# Mutating a nanobody against a bacterial plasmid maintenance system killer protein

The starting design was a 113-residue nanobody that sat against helices and neighbouring loops of a bacterial plasmid maintenance system killer protein, using all three CDRs and some framework. All structures and outcomes here were computed, not measured, with each effect judged by comparing predicted interfaces.

Target: MATESDEASPQGPDQERAPPLYRDKRTARFANGERVREFQAFEEQAKKRLLILSAAVSRQGLMLLPSNRFEALGGDRKGQFSIRINQQWRICFEWPERSPRPFNIEIVDYH

Starting nanobody: EVQLVESGGGVVQPGGSLRLSCVASRITFTNWEAAWYRQTPGNQRDWLATILSPGLIGYADSVKGRFTVSRDNAKNTVYLQMNSLRPEDTALYYCRDLSNDYWGQGTLVTVSS

Predicted structure:
Amino acid sequence: MATESDEASPQGPDQERAPPLYRDKRTARFANGERVREFQAFEEQAKKRLLILSAAVSRQGLMLLPSNRFEALGGDRKGQFSIRINQQWRICFEWPERSPRPFNIEIVDYH
Amino acid sequence: EVQLVESGGGVVQPGGSLRLSCVASRITFTNWEAAWYRQTPGNQRDWLATILSPGLIGYADSVKGRFTVSRDNAKNTVYLQMNSLRPEDTALYYCRDLSNDYWGQGTLVTVSS
């Protein structure tokens, strides 16, 4: 019988309990304070929204802030949620009910 | 096993200043993403400030301009400098590690004449 692979995560067995906070390198670099060329035009809006998400204690808190325009996503992103940076760009993330925090956070060009 | 310990709370007069510290033990963070909250009896915790990186810091409107969050990664410490304190700043202050969702025990700040 094949054993269940715990190596699906890039960080080994301890990672099976904790998915990465950021989904892609671009978002992780931005969160670390680096300039990201693709985000330059809306950098301050992106910073504000990322800080709001990072500090949230629950999905309900995100839903109660109207400027977030919180959405549960479908299609290729089923199981994810988003909050808006602007009309085009969003922060997408996973946050199942039993998780204490969001994870796989990604700044996405969402048309 | 990982512990966050807040300190620096106390009694201070209105207009005064305090610096809170939050020290992580038994783990070293390479990039400590942290936040400060406060709570008064009978109310939910209010977010105050977040530091994700030196260039990505945010504050709640109620404390902007009066409070400053900073960190010293070498000391595994995050700070909250609180200036121009008001009686409504009286609360139990908590730090939180955002990456792993650890909370400290809280440190009490009382602003009273």
């Amino acid at each position: 019988m094949a054993t269940e692979s715990d190596e699906a995560s890039p960080q080994g067995p301890d990672q099976e309990r904790a998915p990465p906070l950021y989904r892609d390198k671009r978002t992780a670099r931005f969160a670390n304070g680096e300039r990201v060329r693709e985000f330059q035009a809306f950098e301050e809006q992106a910073k504000k929204r990322l800080l709001i998400l990072s500090a949230a204690v629950s999905r309900q808190g995100l839903m109660l802030l109207p400027s977030n325009r919180f959405e549960a996503l479908g299609g290729d992103r089923k199981g994810q949620f988003s909050i808006r940076i602007n009309q085009q760009w969003r922060i997408c993330f996973e946050w199942p009910e039993r998780s204490p925090r969001p994870f796989n956070i990604e700044i996405v060009d969402y048309h | 096993e990982v512990q966050l310990v807040e300190s620096g709370g106390g009694v201070v007069q209105p207009g005064g200043s305090l610096r809170l510290s939050c020290v992580a033990s038994r783990i070293t963070f390479t990039n400590w993403e942290a936040a400060w909250y406060r709570q008064t009896p009978g109310n939910q915790r209010d977010w105050l400030a977040t530091i994700l990186s030196p260039g990505l810091i945010g504050y709640a409107d109620s404390v902007k301009g009066r409070f400053t969050v900073s960190r010293d990664n070498a000391k595994n410490t995050v700070y909250l400098q609180m200036n121009s304190l008001r009686p409504e700043d009286t609360a139990l202050y908590y730090c939180r590690d955002l990456s792993n969702d650890y909370w400290g025990q809280g440190t009490l700040v009382t602003v009273s004449s």

Numbering is sequential along each chain, with no antibody scheme applied. In CDR2, Thr50, Leu52 and Leu56 gathered around target Leu51, while Ser53 hydrogen-bonded to the backbone of target Ala31 and Gly33. In CDR1, Asn31 bonded to target Asn32, and Glu33 to target Tyr22. Framework Tyr37 and Trp47 met target Ala55, and CDR3 reached target Ser54, Ala56, Pro100 and Arg101.

All mutations were in the nanobody. Each variant was made from and compared with the baseline, the best design up to that point.

## Glu33Thr/Leu52Ala/Arg96Lys

Predicted affinity was lower with Glu33Thr/Leu52Ala/Arg96Lys. Glu33 had bonded to target Tyr22, Leu52 had rested on target Leu50, Leu51 and Ser54, and Arg96 had bonded to the backbone of target Ala56. Shortening all three side chains may have cost both packing and hydrogen bonds, but no reliable pose emerged to show this.

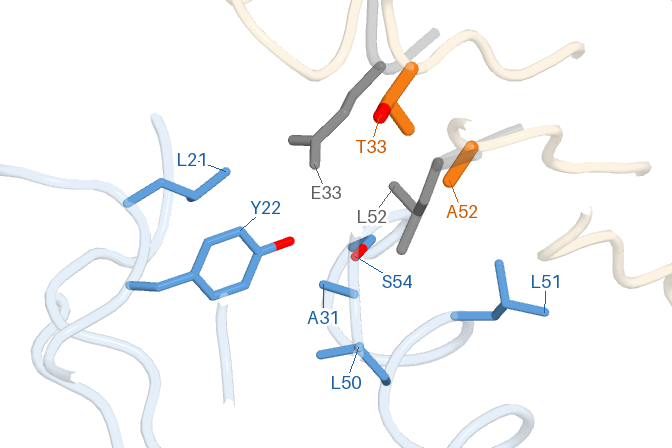
Leu52Ala and Glu33Thr near target Tyr22, Leu50 and Leu51, with old side chains gray, new ones orange and target residues blue. Dashes in these pictures mark polar contacts in a single prediction; the text counts only contacts that most of the models share.

## Ser53Phe/Asp101Trp

Ser53Phe/Asp101Trp lowered predicted affinity. Phenylalanine lacks the hydroxyl that Ser53 had offered to the target backbone, and tryptophan added bulk where Asp101 had lain against target Pro100. Either could have hurt, though the variant's placement was too uncertain to tell.

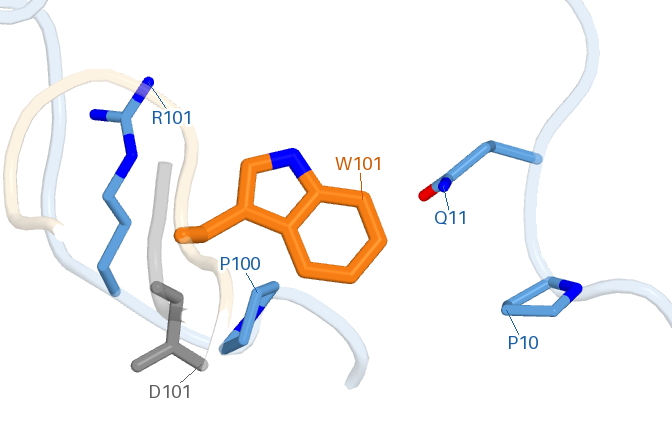
Asp101Trp beside target Pro10, Gln11, Pro100 and Arg101.

## Leu98Phe/Ser99Asn

The CDR3 pair Leu98Phe/Ser99Asn gave lower predicted affinity. Leu98 had touched target Ser54, and Ser99 had bonded to target Arg101 through its own backbone, which asparagine could in principle also do. Without a dependable model of the complex, the cause stayed unclear.

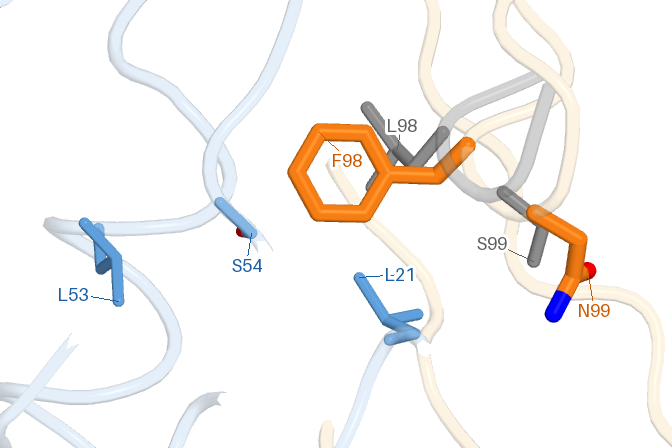
Leu98Phe and Ser99Asn with target Leu21, Leu53 and Ser54.

## Ser53Trp/Arg96Met/Ser99Thr

With Ser53Trp/Arg96Met/Ser99Thr, predicted affinity fell. The new contacts could not be trusted, but Ser53 and Arg96 had both bonded to the target backbone. Methionine cannot replace arginine as a hydrogen-bond donor, and tryptophan may have been too large for the serine's site.

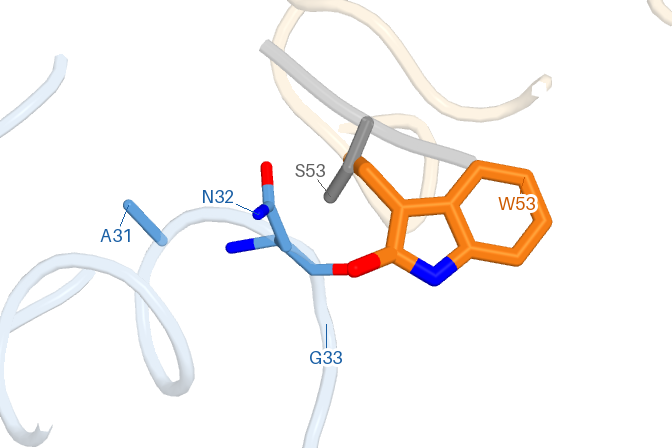
Ser53Trp next to target Ala31, Asn32 and Gly33.

## Leu52Phe/Ser53Asp

Leu52Phe/Ser53Asp came out lower in predicted affinity, with no convincing pose. A rigid ring may have fitted the target's Leu50 and Leu51 less well than Leu52 had. Aspartate, normally unable to donate a side-chain hydrogen bond, may also have been a poor substitute for serine beside the target backbone.

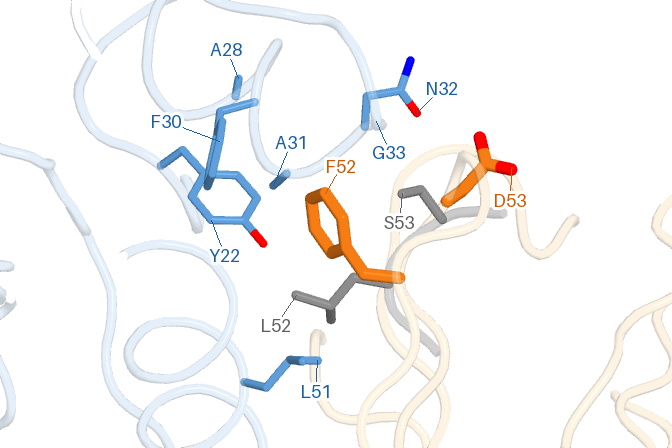
Leu52Phe and Ser53Asp laid onto the earlier pose, near target Ala31, Asn32, Gly33 and Leu51.

## Asn31Ser/Gly58Asp/Asn100Tyr

Predicted affinity dropped for Asn31Ser/Gly58Asp/Asn100Tyr. Asn31 had bonded to target Asn32, whereas Gly58 and Asn100 had only grazed target Leu51 and Arg101, respectively. Losing that bond or putting a charge near a leucine could explain it, but the variant had no well-defined placement.

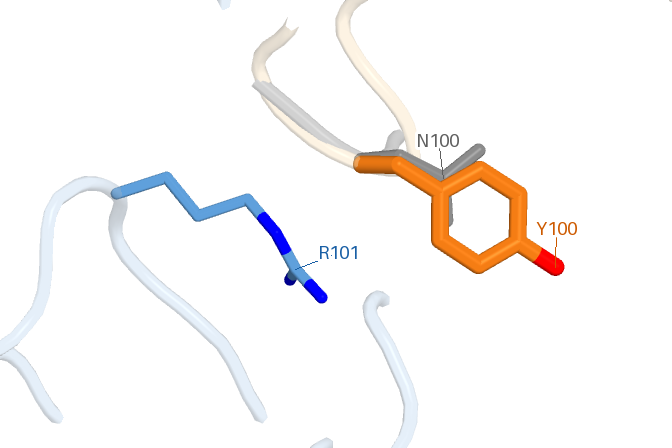
Asn100Tyr superimposed on the earlier pose, beside target Arg101.

## Gly55Pro/Leu98Gly/Asn100Ser

Gly55Pro/Leu98Gly/Asn100Ser had lower predicted affinity. The Gly55 backbone had bonded to target Lys47, and proline could have distorted that turn. Glycine at 98 removed the side chain that had met target Ser54, while Asn100 had little contact to lose. The resulting pose was too doubtful to check these explanations.

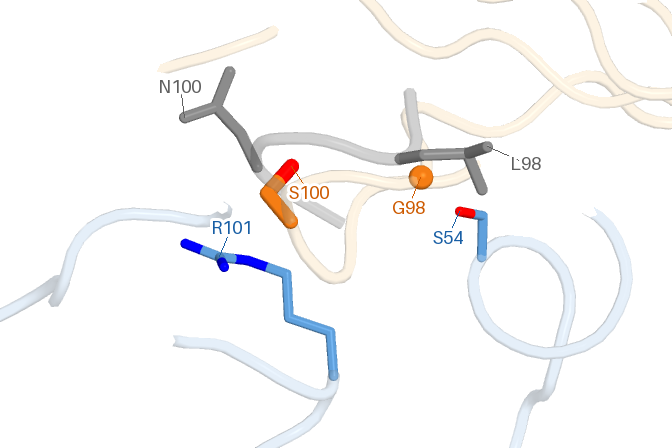
Leu98Gly and Asn100Ser overlaid on the earlier pose, with target Ser54 and Arg101.

## Ser53Arg/Asn100Asp

For Ser53Arg/Asn100Asp, predicted affinity was lower and the pose unresolved. Aspartate might have complemented nearby target Arg101, but a long arginine probably could not reproduce the close backbone bonds of Ser53. The starting design remained the baseline.

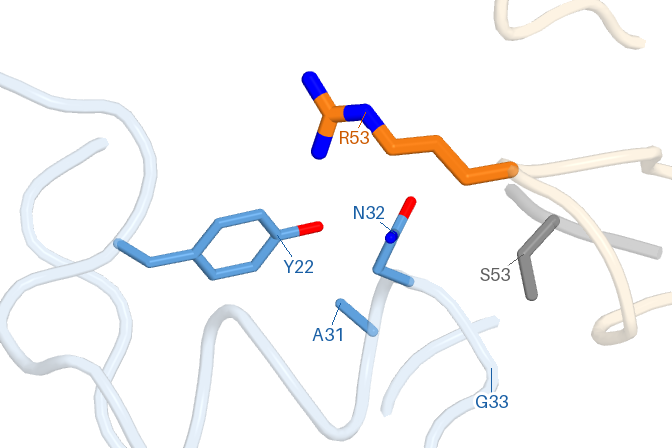
Ser53Arg with target Tyr22, Ala31, Asn32 and Gly33.

## Leu56Phe/Leu98Arg

Leu56Phe/Leu98Arg raised predicted affinity and became the baseline. Phe56 kept the leucine's contacts with target Phe30, Ala31, Lys47 and Leu51 and added Leu50, suggesting that the ring filled this largely hydrophobic patch more fully. Arg98 still lay against target Ser54 and gained a hydrogen bond to its backbone, although Leu52 lost contact with that serine. Either mutation could have supplied the gain.

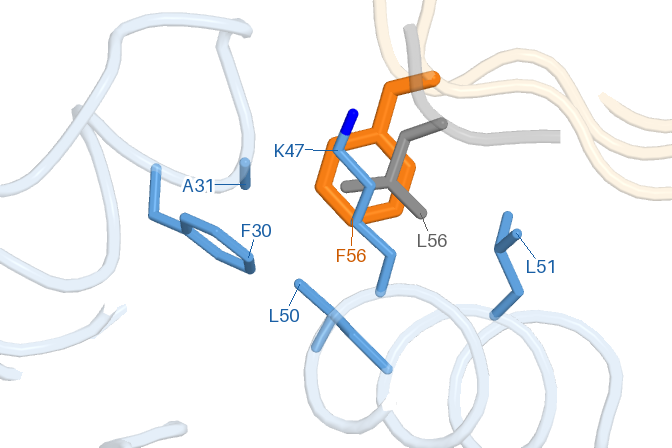
Leu56Phe among target Phe30, Ala31, Lys47, Leu50 and Leu51.

## Asp101Gly

Asp101Gly alone gave much higher predicted affinity and was carried forward. Aspartate had pressed against target Pro100, whereas glycine only brushed Pro100 and Arg101. Removing the side chain may have relieved crowding, avoided partly burying a charge, or let CDR3 bend more favorably. In this new baseline, Arg98 hydrogen-bonded to target Tyr22 while still touching Ser54.

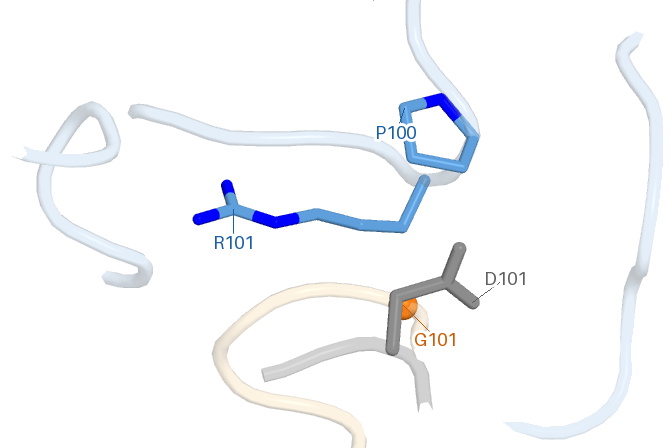
Asp101Gly beside target Pro100 and Arg101.

## Ser53Asn/Phe56Trp/Arg98Tyr

Predicted affinity was much lower after Ser53Asn/Phe56Trp/Arg98Tyr. Asn53 still touched target Asn32 but lost both backbone bonds, and Trp56 lost target Ala31. Tyr98 lay against target Leu21 and Ser54 without the bond to Tyr22. Pro54 gained contacts with target Asn32 and Gly33, and Arg96 bonded to the backbone of target Ala56, but these apparently did not compensate.

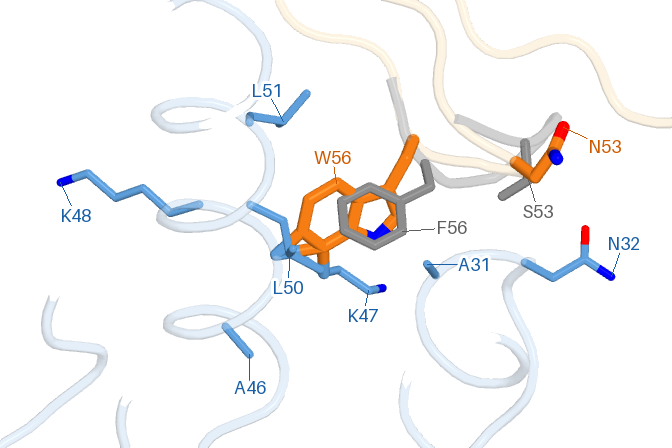
Phe56Trp and Ser53Asn near target Ala31, Asn32, Lys47, Leu50 and Leu51.

## Glu33His/Phe56Leu

Glu33His/Phe56Leu sharply lowered predicted affinity. His33 preserved the contacts with target Tyr22 and added a bond to Asn32, while Leu56 gave up target Phe30 and Leu50. That pointed toward the loss of the phenyl ring as the cause, although a cost from histidine could not be excluded.

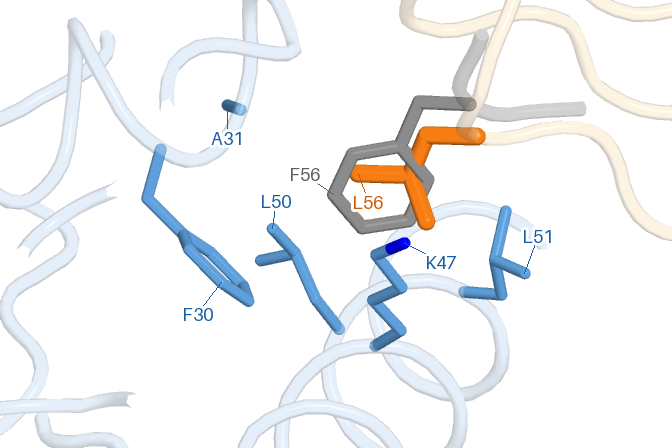
Phe56Leu with target Phe30, Ala31, Lys47, Leu50 and Leu51.

## Glu33Lys

On its own, Glu33Lys made predicted affinity much lower. Glutamate had both rested on target Tyr22 and hydrogen-bonded to it. Reversing the charge may have disrupted that pairing, and there was no trustworthy pose to show where the lysine went.

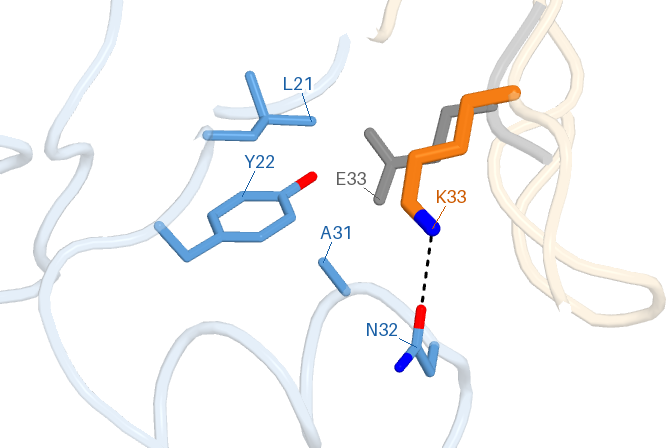
Glu33Lys near target Leu21, Tyr22, Ala31 and Asn32.

## Ile57Thr

Ile57Thr left predicted affinity about the same and was not kept. Both side chains only skimmed target Leu51, so the added polarity probably mattered little at this marginal position.

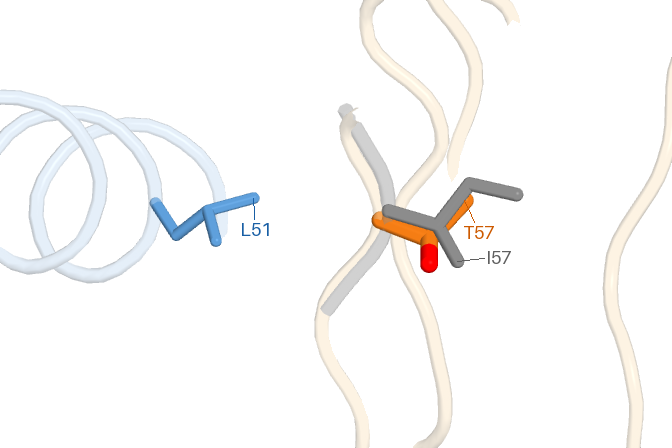
Ile57Thr beside target Leu51.

## Glu33Lys/Asn100Tyr

Predicted affinity was essentially unchanged with Glu33Lys/Asn100Tyr, so the baseline stayed. Lys33 touched target Asp6 and Tyr22 and bonded to Asn32 instead of Tyr22. Where Asn100 had hardly met the target, Tyr100 reached its Ala8, Gln15 and Ala18. CDR1 also engaged the target's N-terminal segment: Ile27 and Phe29 met Ala8, and Thr28 paired backbone to backbone with Ser9. Ser53 lost its bond to target Ala31.

Since Glu33Lys alone had been so costly, Asn100Tyr offset it here, plausibly by helping to hold that segment against the nanobody.

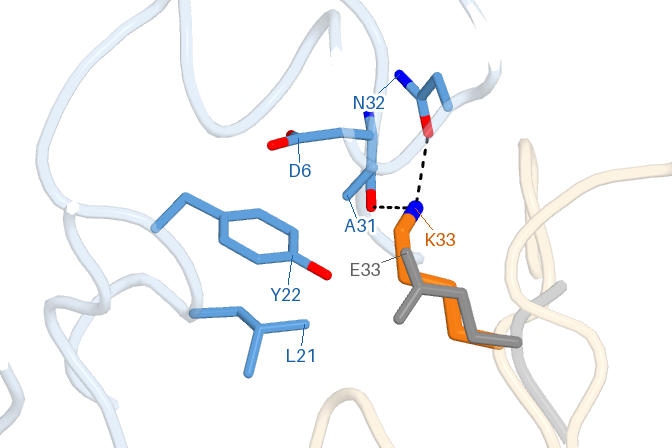
Glu33Lys with target Asp6, Tyr22 and Asn32.

## Glu33Lys/Arg98Leu/Asn100Tyr

Glu33Lys/Arg98Leu/Asn100Tyr produced much higher predicted affinity, and all three mutations entered the baseline. Lys33 formed a salt bridge with target Glu7, bonded to Asn32 and lay against Tyr22 and Ala31. Leu98 kept the contact with target Ser54 but dropped the arginine's bond to Tyr22. Tyr100 rested on target Gln15 and Ala18. The CDR1 contacts with target Ala8 and Ser9 appeared again, and Ser53 again lost its bond to target Ala31.

Only Arg98Leu separated this variant from the previous one, so restoring leucine made the difference in this setting. One reading is that Lys33 and Arg98 had crowded two positive charges near target Tyr22, and that leucine let the lysine settle against Glu7.

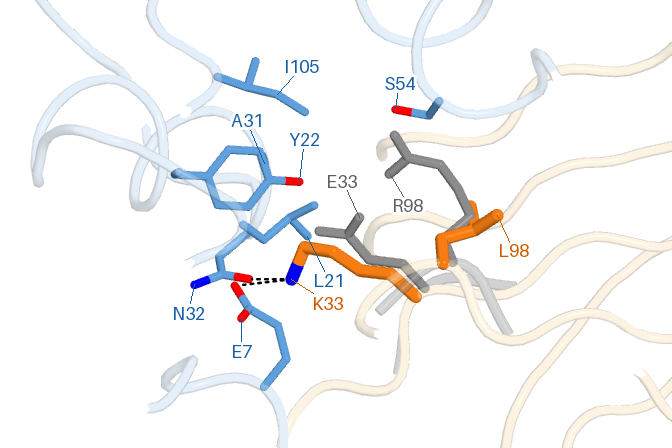
Glu33Lys and Arg98Leu among target Glu7, Tyr22, Asn32 and Ser54.

## Gly101Val

Gly101Val led to much lower predicted affinity. Valine made fuller contact with target Pro100 and Arg101 than glycine had, but Leu98 lost target Ser54 and Tyr100 lost target Gln15. Together with the aspartate result, this suggested that a side chain here pushed CDR3 out of its preferred shape.

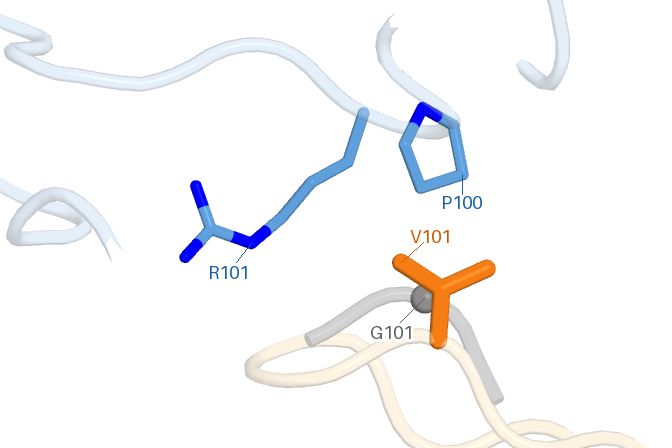
Gly101Val next to target Pro100 and Arg101.

## The final design and what this target wants

The best design came from the Glu33Lys/Arg98Leu/Asn100Tyr variant. Relative to the start it carried Glu33Lys/Leu56Phe/Asn100Tyr/Asp101Gly, with position 98 back at leucine. Its predicted affinity was much higher than the starting design's, and its interface was modelled with confidence.

Final nanobody: EVQLVESGGGVVQPGGSLRLSCVASRITFTNWKAAWYRQTPGNQRDWLATILSPGFIGYADSVKGRFTVSRDNAKNTVYLQMNSLRPEDTALYYCRDLSYGYWGQGTLVTVSS

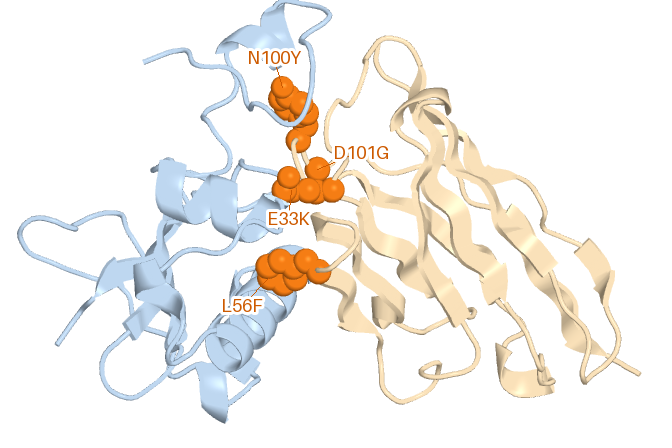
The whole final complex, with the target pale blue, the nanobody pale orange and side chains that differ from the start as orange spheres.

The predictions favor a hydrophobic CDR2 against target Leu50 and Leu51, with Leu52 and a phenylalanine at 56 that also reaches target Phe30. They also appear to favor a small hydrogen-bonding serine at 53 beside target Gly33: every variant replacing it fared worse, though none changed it alone. Nanobody Tyr37, Trp47, Arg96 and Trp103 covered target Ala55 to Val57, but were not tested individually.

Lys33, Leu98 and Tyr100 are favored as a set, supplying a positive charge for target Glu7, an uncharged side chain by target Ser54, and a ring against target Gln15 and Ala18. With them, the CDR1 backbone paired with target Glu7 and Ser9. At nanobody position 101, glycine clearly outperformed both aspartate and valine despite touching less.

The predictions argue against introducing Lys33 alone, keeping Arg98 alongside Lys33 and Tyr100, or adding bulk at 101. More tentatively, they discourage enlarging Ser53 or exchanging Phe56 for leucine or tryptophan.